# A minibinder against an archaeal retropepsin domain protein

The starting design is a minibinder of 65 residues that rests its four β-strands against the target, a retropepsins domain-containing protein from an uncultured archaeon. The target sequence may represent just one domain of that protein.

Target sequence: MNPEIYYDYVDSDPVVPVRIIASSISNKYLAFLDTGSDGIAIPRELWEKLELSQNYPVRIQSVTGLSWSYIDTIMIEIFGDKHEVPAVMSDDPEILIGMEILKKYIVCFDGIKKRVAVRKS

Starting design: REVDKAEIKEKIGDEDATIEAVFEAPPDDDDEDELDAHIFVRDSNGKLKLYRLRPDGSIELLRER

The predicted pose of the binder on its target:
């Protein structure tokens, strides 16, 4: 039986700690778990602080329509594991952790206990 | 956006690779109306690479780790 990890909600949101490693920078942040997102979204301000690439423009769907942004590769540590994953720059102030990561875990969003339970299969 | 994953794997020479993400990208050629695709591929060794797929089907490695 694999161990479970619990994260209390922050202000009623499923926000958990992550470490993002890019270039020579490695820091901890709080990220929103978002089953409605496909991948990892990094806010513009943090994208710039992490010195992530602005050489790979892409078109993304945002709440205001289609817009141009950037993509890069990042290393993240979340749920006790390291992941090398695509990331997209966003105008949302929150770091979003989408299904590319979440699909690797059993994740329970418990709105009554206001916590997230995470374990490997 | 839909891409032919089998054709991409054949072109890069790695049939066991996984197409992890696909994004629309501006074309190389300013005169081209069709968009390129930027495609993240995880190879059979677990390494994440970024490719450009052009409308004519040509593919170019942009970045690897």
């Amino acid at each position: 039986m694999n161990p479970e990890i619990y994260y209390d909600y922050v202000d009623s949101d499923p926000v958990v700690p992550v470490r993002i490693i890019a270039s020579s920078i490695s820091n901890k942040y709080l990220a929103f778990l978002d089953t409605g997102s496909d991948g990892i979204a990094i806010p513009r301000e943090l994208w710039e602080k992490l010195e992530l690439s602005q050489n790979y423009p892409v078109r993304i769907q945002s709440v205001t329509g289609l817009s141009w942004s950037y993509i890069d590769t990042i290393m993240i540590e979340i749920f006790g594991d390291k992941h090398e994953v695509p990331a997209v720059m966003s105008d949302d102030p929150e770091i979003l952790i989408g299904m590319e990561i979440l699909k690797k875990y059993i994740v329970c969003f418990d709105g009554i206990k206001k916590r997230v339970a995470v374990r490997k299969s | 956006r839909e891409v032919d994953k089998a054709e991409i794997k054949e072109k890069i020479g790695d049939e066991d690779a996984t197409i992890e993400a696909v994004f629309e990208a501006p074309p190389d050629d300013d005169d081209e109306d069709e968009l390129d695709a930027h495609i993240f591929v995880r190879d059979s060794n677990g390494k994440l690479k970024l490719y450009r797929l052009r409308p004519d089907g040509s593919i170019e490695l942009l970045r690897e780790r």

Binder strand 1 meets a target strand at E24, which forms a backbone hydrogen bond and a salt bridge with target R59. Binder F23, H38, F40 and L50 cover a largely hydrophobic surface formed by target Y56, V58, I71 and P86, while binder L48 lies against target T73, E84, V85 and P86. On strand 4, binder L62 and R63 both touch target Y56.

All structures and binding outcomes here are computed, not measured. Each variant is built on the best design so far, called the template, and compared with it. Substitutions are always in the binder.

## The amino terminus and strands 1 and 4

The predicted consequence of R1N is preserved binding. Neither arginine nor asparagine keeps a contact with the target from this terminal position, so the lost charge seems to matter little. The starting design remains the template.

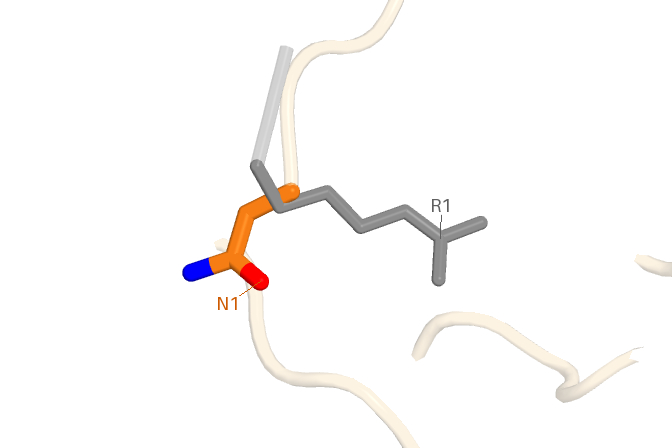
The R1N site has no target residue near enough to draw in these close-ups, which show old side chains in gray, new ones in orange and target residues in blue. Each close-up shows one of several predicted models, with close polar atoms joined by dashes; the discussion ignores those that don't recur across predictions.

With E20V+A21Q set against the template, the predicted advantage goes to the variant. On strand 1, binder E20 holds a negative charge close to target E100. Valine removes that charge and lies against target P86 and E100, while glutamine at position 21 makes fuller contact with target P86 than alanine does. Relief of repulsion and closer packing may both contribute, but their shares cannot be separated. The variant becomes the template.

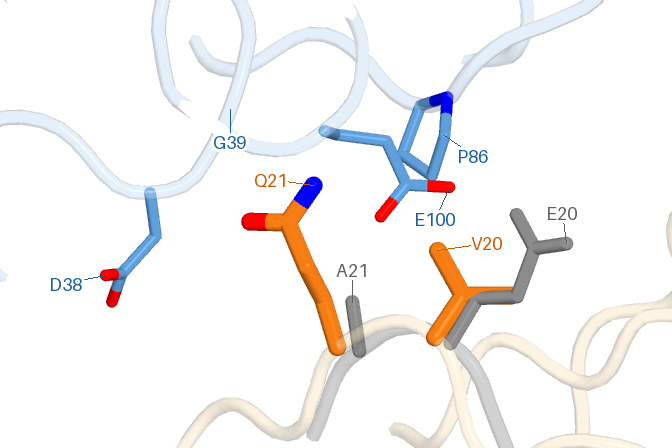
E20V+A21Q is shown with target D38, G39, P86 and E100.

Next comes R63Q, which is predicted to give a tighter binder than the template. Arginine on strand 4 touches target Y56 and forms a salt bridge with target D72. Glutamine keeps the tyrosine contact and hydrogen-bonds to target D72 and T73. Backbone hydrogen bonds also appear from binder L48 to target E84 and from binder L62 to target Y56, and binder F23 trades target V88 for I60. The shorter amide may let the sheet settle better, outweighing the lost salt bridge. R63Q is carried forward.

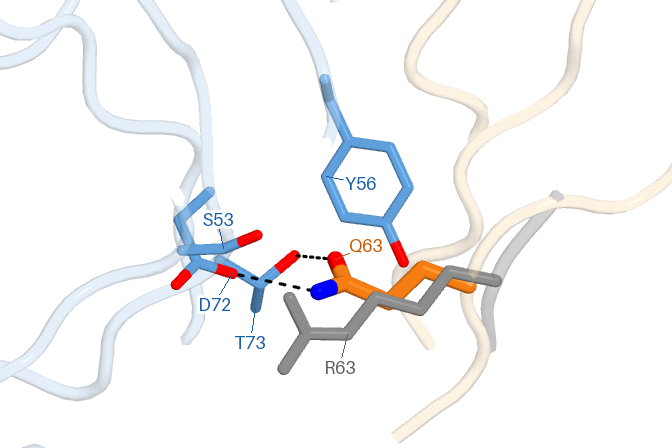
R63Q is shown with target S53, Y56, D72 and T73.

E2N+K5P registers no change from the template in computed binding. Position 2 is in the opening loop and position 5 in helix 1, and neither engages the target steadily before or after. Both substitutions are set aside.

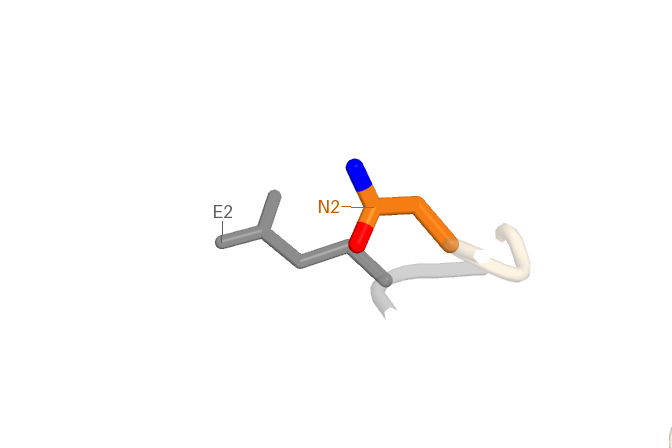
The E2N site has no target residue close enough to draw.

## The sheet along target Y56 to R59

Carrying E24D+L50M, the modelled complex appears far less stable than with the template. Aspartate keeps the backbone hydrogen bond and salt bridge to target R59 but, being a methylene shorter, no longer lies along that residue. On strand 3, methionine touches target Y56 and I71 as leucine does, though it is more flexible. Binder H38 loses a hydrogen bond to the backbone of target P57, and binder F40 loses target D72, while binder F23 regains target V88. Either substitution could loosen the fit, and neither is kept.

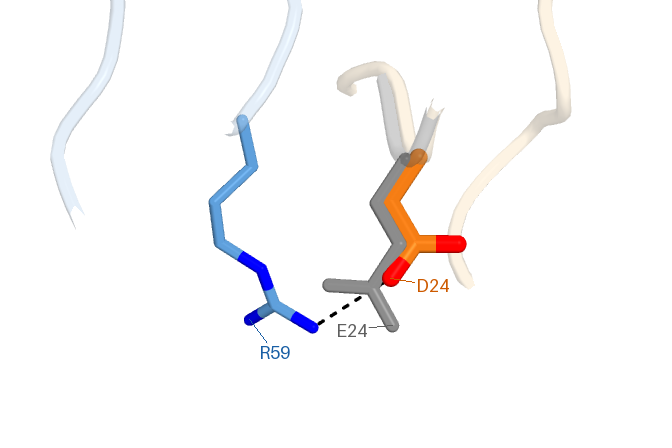
E24D is shown beside target R59.

Between P26V+Q63Y and the template, the predicted advantage lies heavily with the template. In the loop after strand 1, valine retains target P57 and W68, reaches target V58 and adds a backbone hydrogen bond with target P57. Tyrosine at position 63 engages target Y56 and T73 but gives up the hydrogen bond to target D72. The hydrogen bonds from binder H38, L48 and L62 to the target also disappear. Local gains may thus come at the expense of the seating of the whole sheet. The template stands.

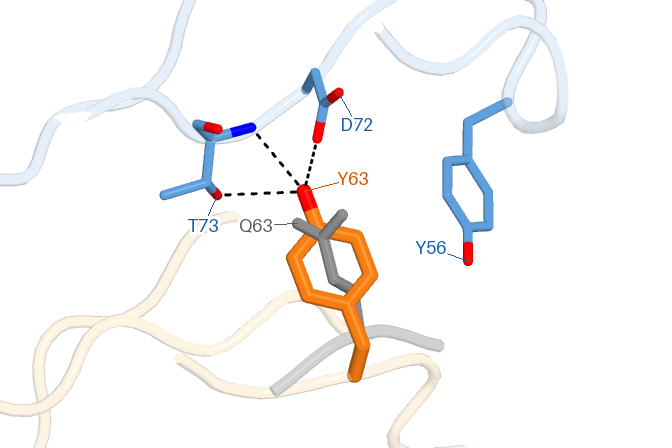
Q63Y is shown with target Y56, D72 and T73.

The variant T18E+D28S+H38A is expected to bind more tightly than the template. Threonine at position 18 has no lasting partner, whereas glutamate forms a salt bridge with target K103, despite lying near target E100. Loop position 28 stays out of contact. On strand 2, alanine only grazes target V58 and I71, giving up the histidine's broader contact and its hydrogen bond to target P57. The new salt bridge may help, as may reduced bulk at position 38, but neither is tested alone. All three substitutions enter the template.

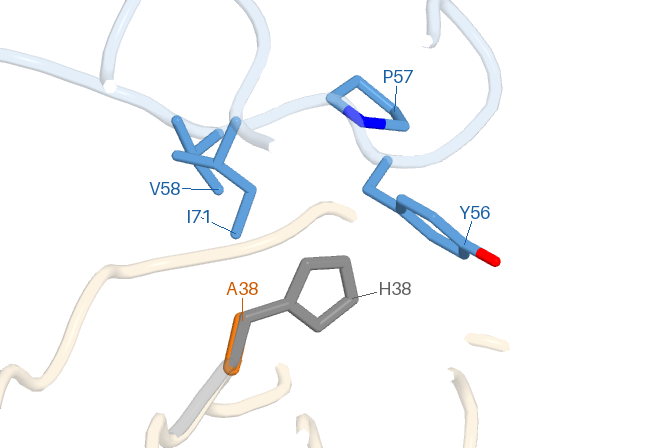
H38A is shown with target Y56, P57, V58 and I71.

## The periphery and the patch around target E84

The predicted consequence of A25K+L48A+Q63R is greatly weakened binding. In the template, binder A25 lightly touches target P57, V58 and W68, and binder L48 covers target T73 and E84 to P86. The variant puts a long, charged side chain at the first site, truncates the second and undoes the favorable R63Q. It cannot be placed reliably on the target, so its contacts are unknown, and it is discarded.

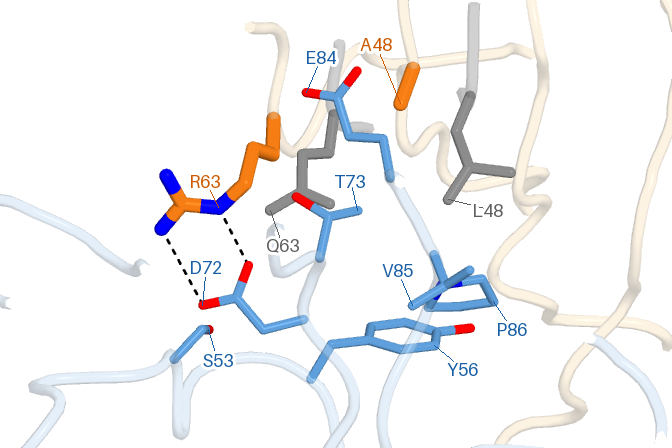
L48A+Q63R is shown with target Y56, D72, T73, E84, V85 and P86.

Comparing E2N+E15P+I19V with the template gives a tie in predicted binding. Neither loop position holds on to the target, nor does position 19, although it lies on strand 1. Side chains alternate faces along a strand, so this one probably points away while those at 18 and 20 face the target. The template is unchanged.

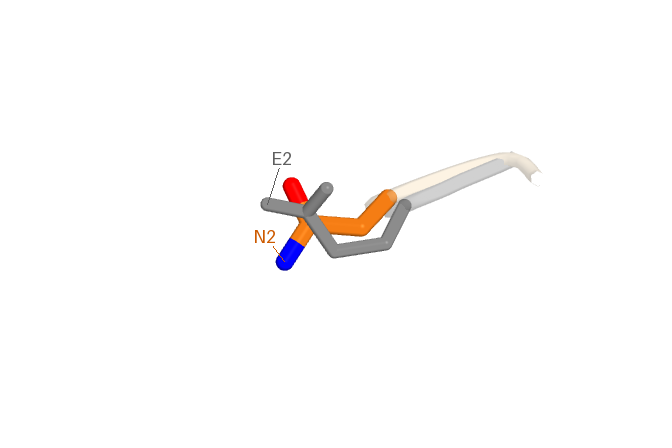
E2N is shown with no target residue within drawing range.

When K5P+I8V+E15P is evaluated, the binder is predicted to be about as tight as the template. These positions in helix 1 and the following loop make no persistent target contact in either form. Binder R65 loses its salt bridge with target D72 and its contact with target T73, which suggests that these terminal interactions contribute little. The variant is not adopted.

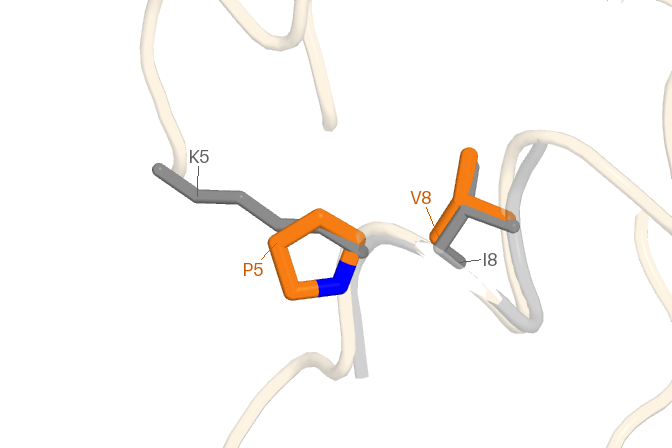
K5P+I8V is shown with no target residue near enough to include.

E24V+G46K+L48N registers a large regression in computed binding. Valine cannot form the salt bridge with target R59, and asparagine is a polar replacement for the leucine lying against target V85 and P86. Lysine adds bulk on strand 3, where glycine only brushes target E84. No dependable arrangement of the complex emerges to distinguish among these possible causes, and the template is retained.

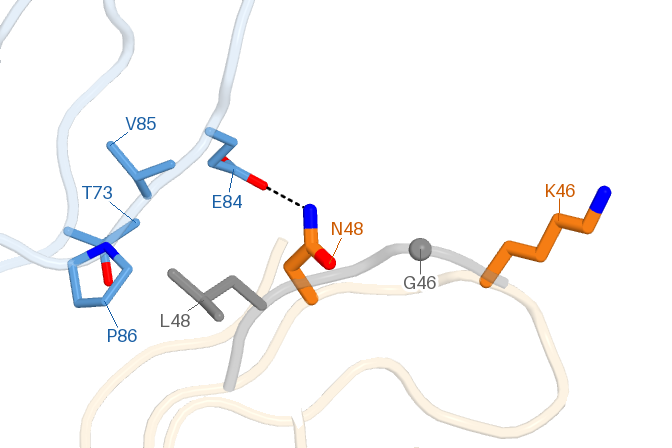
G46K+L48N is shown with target T73, E84, V85 and P86.

Carrying R42A+K47R+Q63E, the modelled complex appears less stable. Alanine on strand 2 loses the arginine's hydrogen bond to the backbone of target E84 and its salt bridge with target E100, though it also removes a positive charge near target K104. Position 47 loses a faint contact with target E84. Glutamate at position 63 hydrogen-bonds to target Y56 instead of D72 and T73, and brings a like charge close to target D72. Binder L48 also loses its backbone hydrogen bond. A poorer match to these acidic target residues is a plausible cause, and none of the substitutions is kept.

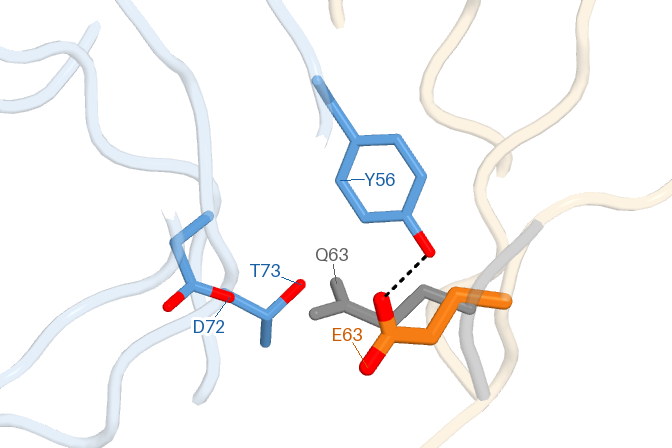
Q63E is shown with target Y56, D72 and T73.

## The hydrophobic face and its flanking loops

The predicted consequence of A25L is much weaker binding. Alanine on strand 1 only skims target P57, V58 and W68, and leucine does the same while also brushing target R59. The contacts do not explain so large a loss, although a larger side chain may not fit without disturbing the neighboring strand pairing. Alanine stays.

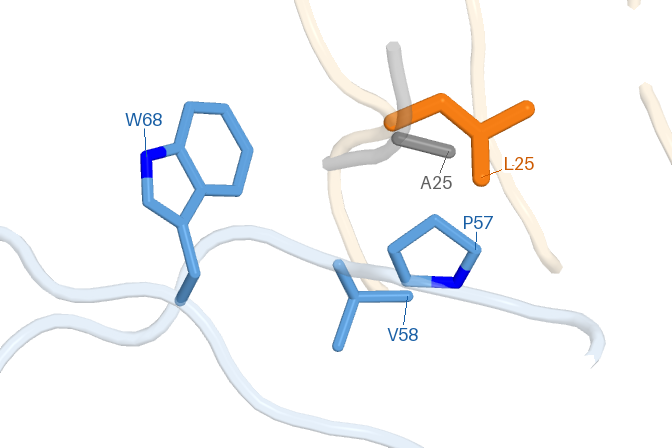
A25L is shown with target P57, V58 and W68.

E15P+D30P ties with the template in predicted binding. Both substitutions replace an acidic loop residue with proline, which restricts the backbone, but neither site has a regular partner on the target before or after. The template stays as it is.

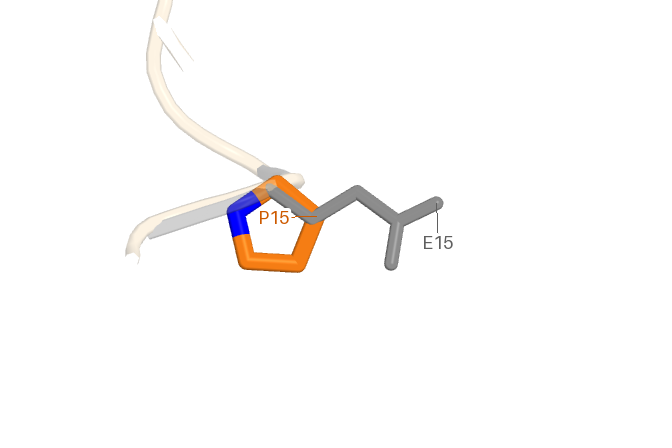
The E15P site has no target residue close enough to show.

With V20H+L48K, the resulting binder is predicted to be far looser than the template. Binder V20 and L48 both touch target P86, from strands 1 and 3 respectively, and both become more polar. Lysine might seem a suitable partner for target E84, yet the variant finds no well-defined position on the target. Loss of hydrophobic contact around the proline is a reasonable inference. The variant is dropped.

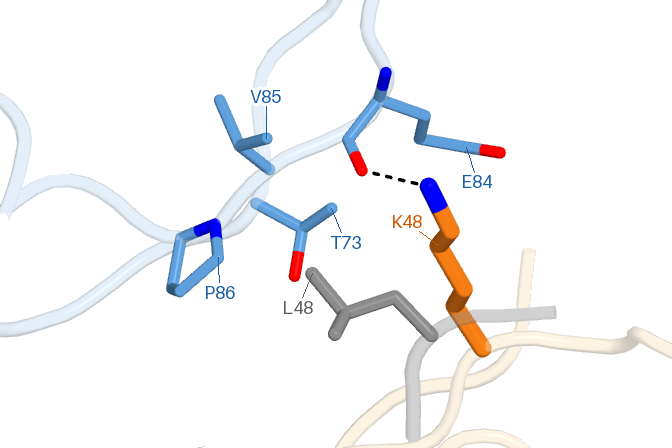
L48K is shown with target T73, E84, V85 and P86.

F23M+E24F+L48V marks a steep decline in computed binding. Methionine replaces the ring that rests on target V58, I71 and V88, phenylalanine removes the charge paired with target R59, and valine shortens the reach of position 48. All the new residues are hydrophobic, so that property alone seems insufficient. The modelled placement is too uncertain to reveal new contacts, and the template is kept.

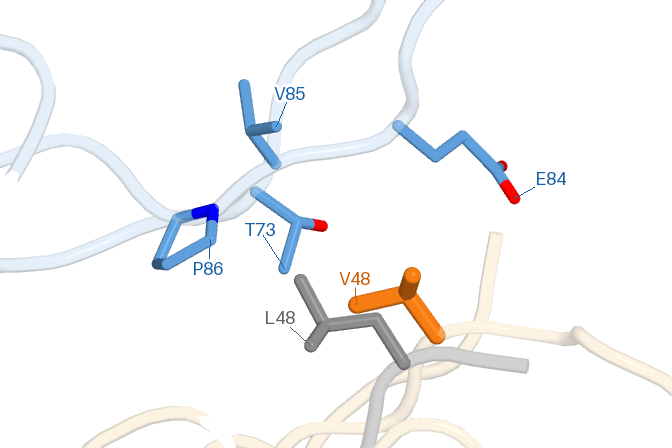
L48V is shown with target T73, E84, V85 and P86.

Carrying E32S, the modelled complex appears as stable as with the template. This position lies in the acidic loop between strands 1 and 2, where neither glutamate nor serine maintains contact with the target. The substitution is not carried forward.

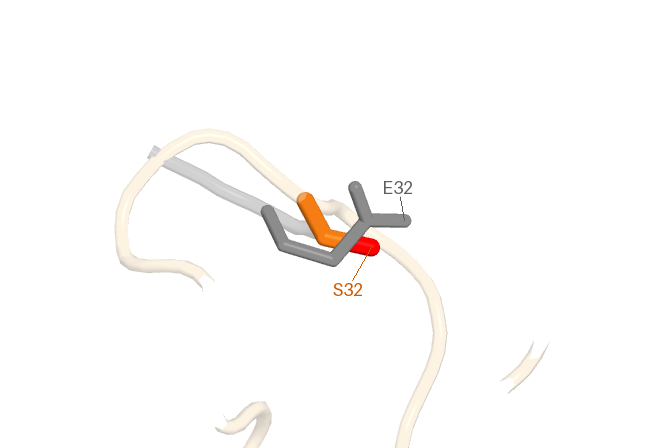
E32S is shown with no target residue in drawing range.

With E24Q+R42I+L50F set against the template, the prediction strongly favors the template. Glutamine and isoleucine remove the charges that pair with target R59 and E100, respectively, and phenylalanine puts a rigid ring where leucine fits against target Y56 and I71. No trustworthy binding geometry results, so lost salt bridges and crowding both remain possible explanations. The variant is set aside.

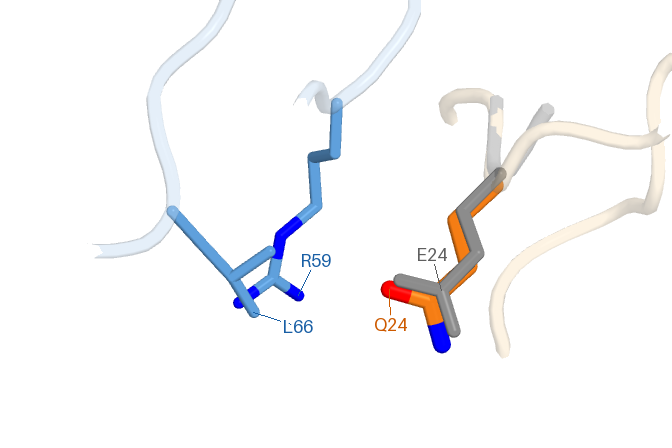
E24Q is shown with target R59 and L66.

The variant F23V+A38V is predicted to bind far more loosely than the template. Valine at position 23 keeps target V58 but no longer reaches target I71 or V88, while valine at position 38 makes firmer contact with target I71 than alanine does. Other contacts shift: binder Q21 moves from target P86 to D38, binder E24 stops lying along target R59, and binder Q63 leaves target Y56. Added bulk on strand 2 apparently does not replace the ring on strand 1, and may itself be unfavorable. Neither substitution is kept.

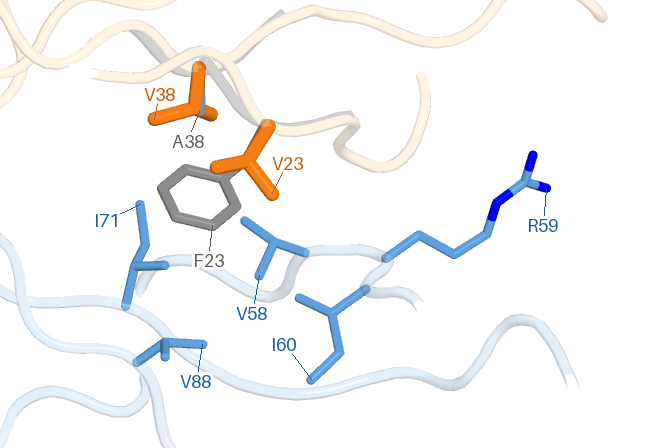
F23V+A38V is shown with target V58, R59, I60, I71 and V88.

## The interface as a whole

The best design carries T18E+E20V+A21Q+D28S+H38A+R63Q. It is predicted to bind far better than the starting design, and its interface is modelled with confidence.

Final design: REVDKAEIKEKIGDEDAEIVQVFEAPPSDDDEDELDAAIFVRDSNGKLKLYRLRPDGSIELLQER

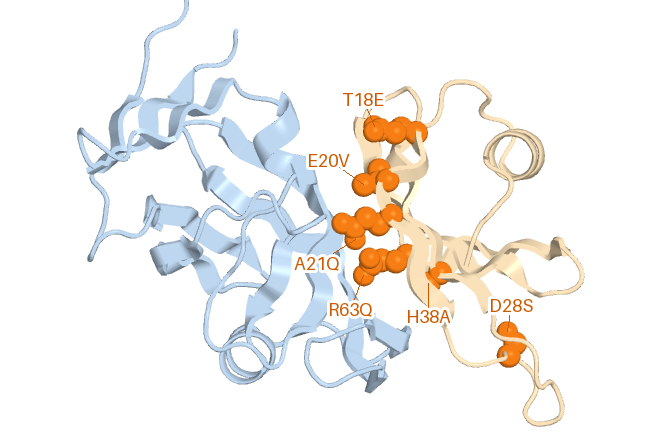
The final complex shows the target in pale blue and the binder in pale orange, with side chains that differ from the start as orange spheres.

The predictions favor a sheet whose hydrophobic face matches the target closely. Aromatic F23 and F40 of the binder cover the surface around target I71, binder L48 lies over target V85 and P86, and binder L50 and L62 meet target Y56. Every variant that replaces binder F23, E24, L48 or L50 fares far worse, although each also carries other substitutions.

Around this face, the favored polar residues are glutamate at position 24 for target R59, arginine at 42 for target E84 and E100, and glutamine at 63 for target D72 and T73. Glutamate at 18, valine at 20, glutamine at 21 and alanine at 38 belong to favorable combinations. The preferences shown by single substitutions are glutamine over arginine at 63 and alanine over leucine at 25.

The predictions argue against acidic side chains at positions 20 and 63, bulk at 25, loss of the ring at 23, and a shorter or polar residue at 48. The substitutions tried at the amino terminus, in helix 1 and in loops out of contact offer no predicted gain by themselves, so the fit of shape and charge along the sheet is what this target appears to reward.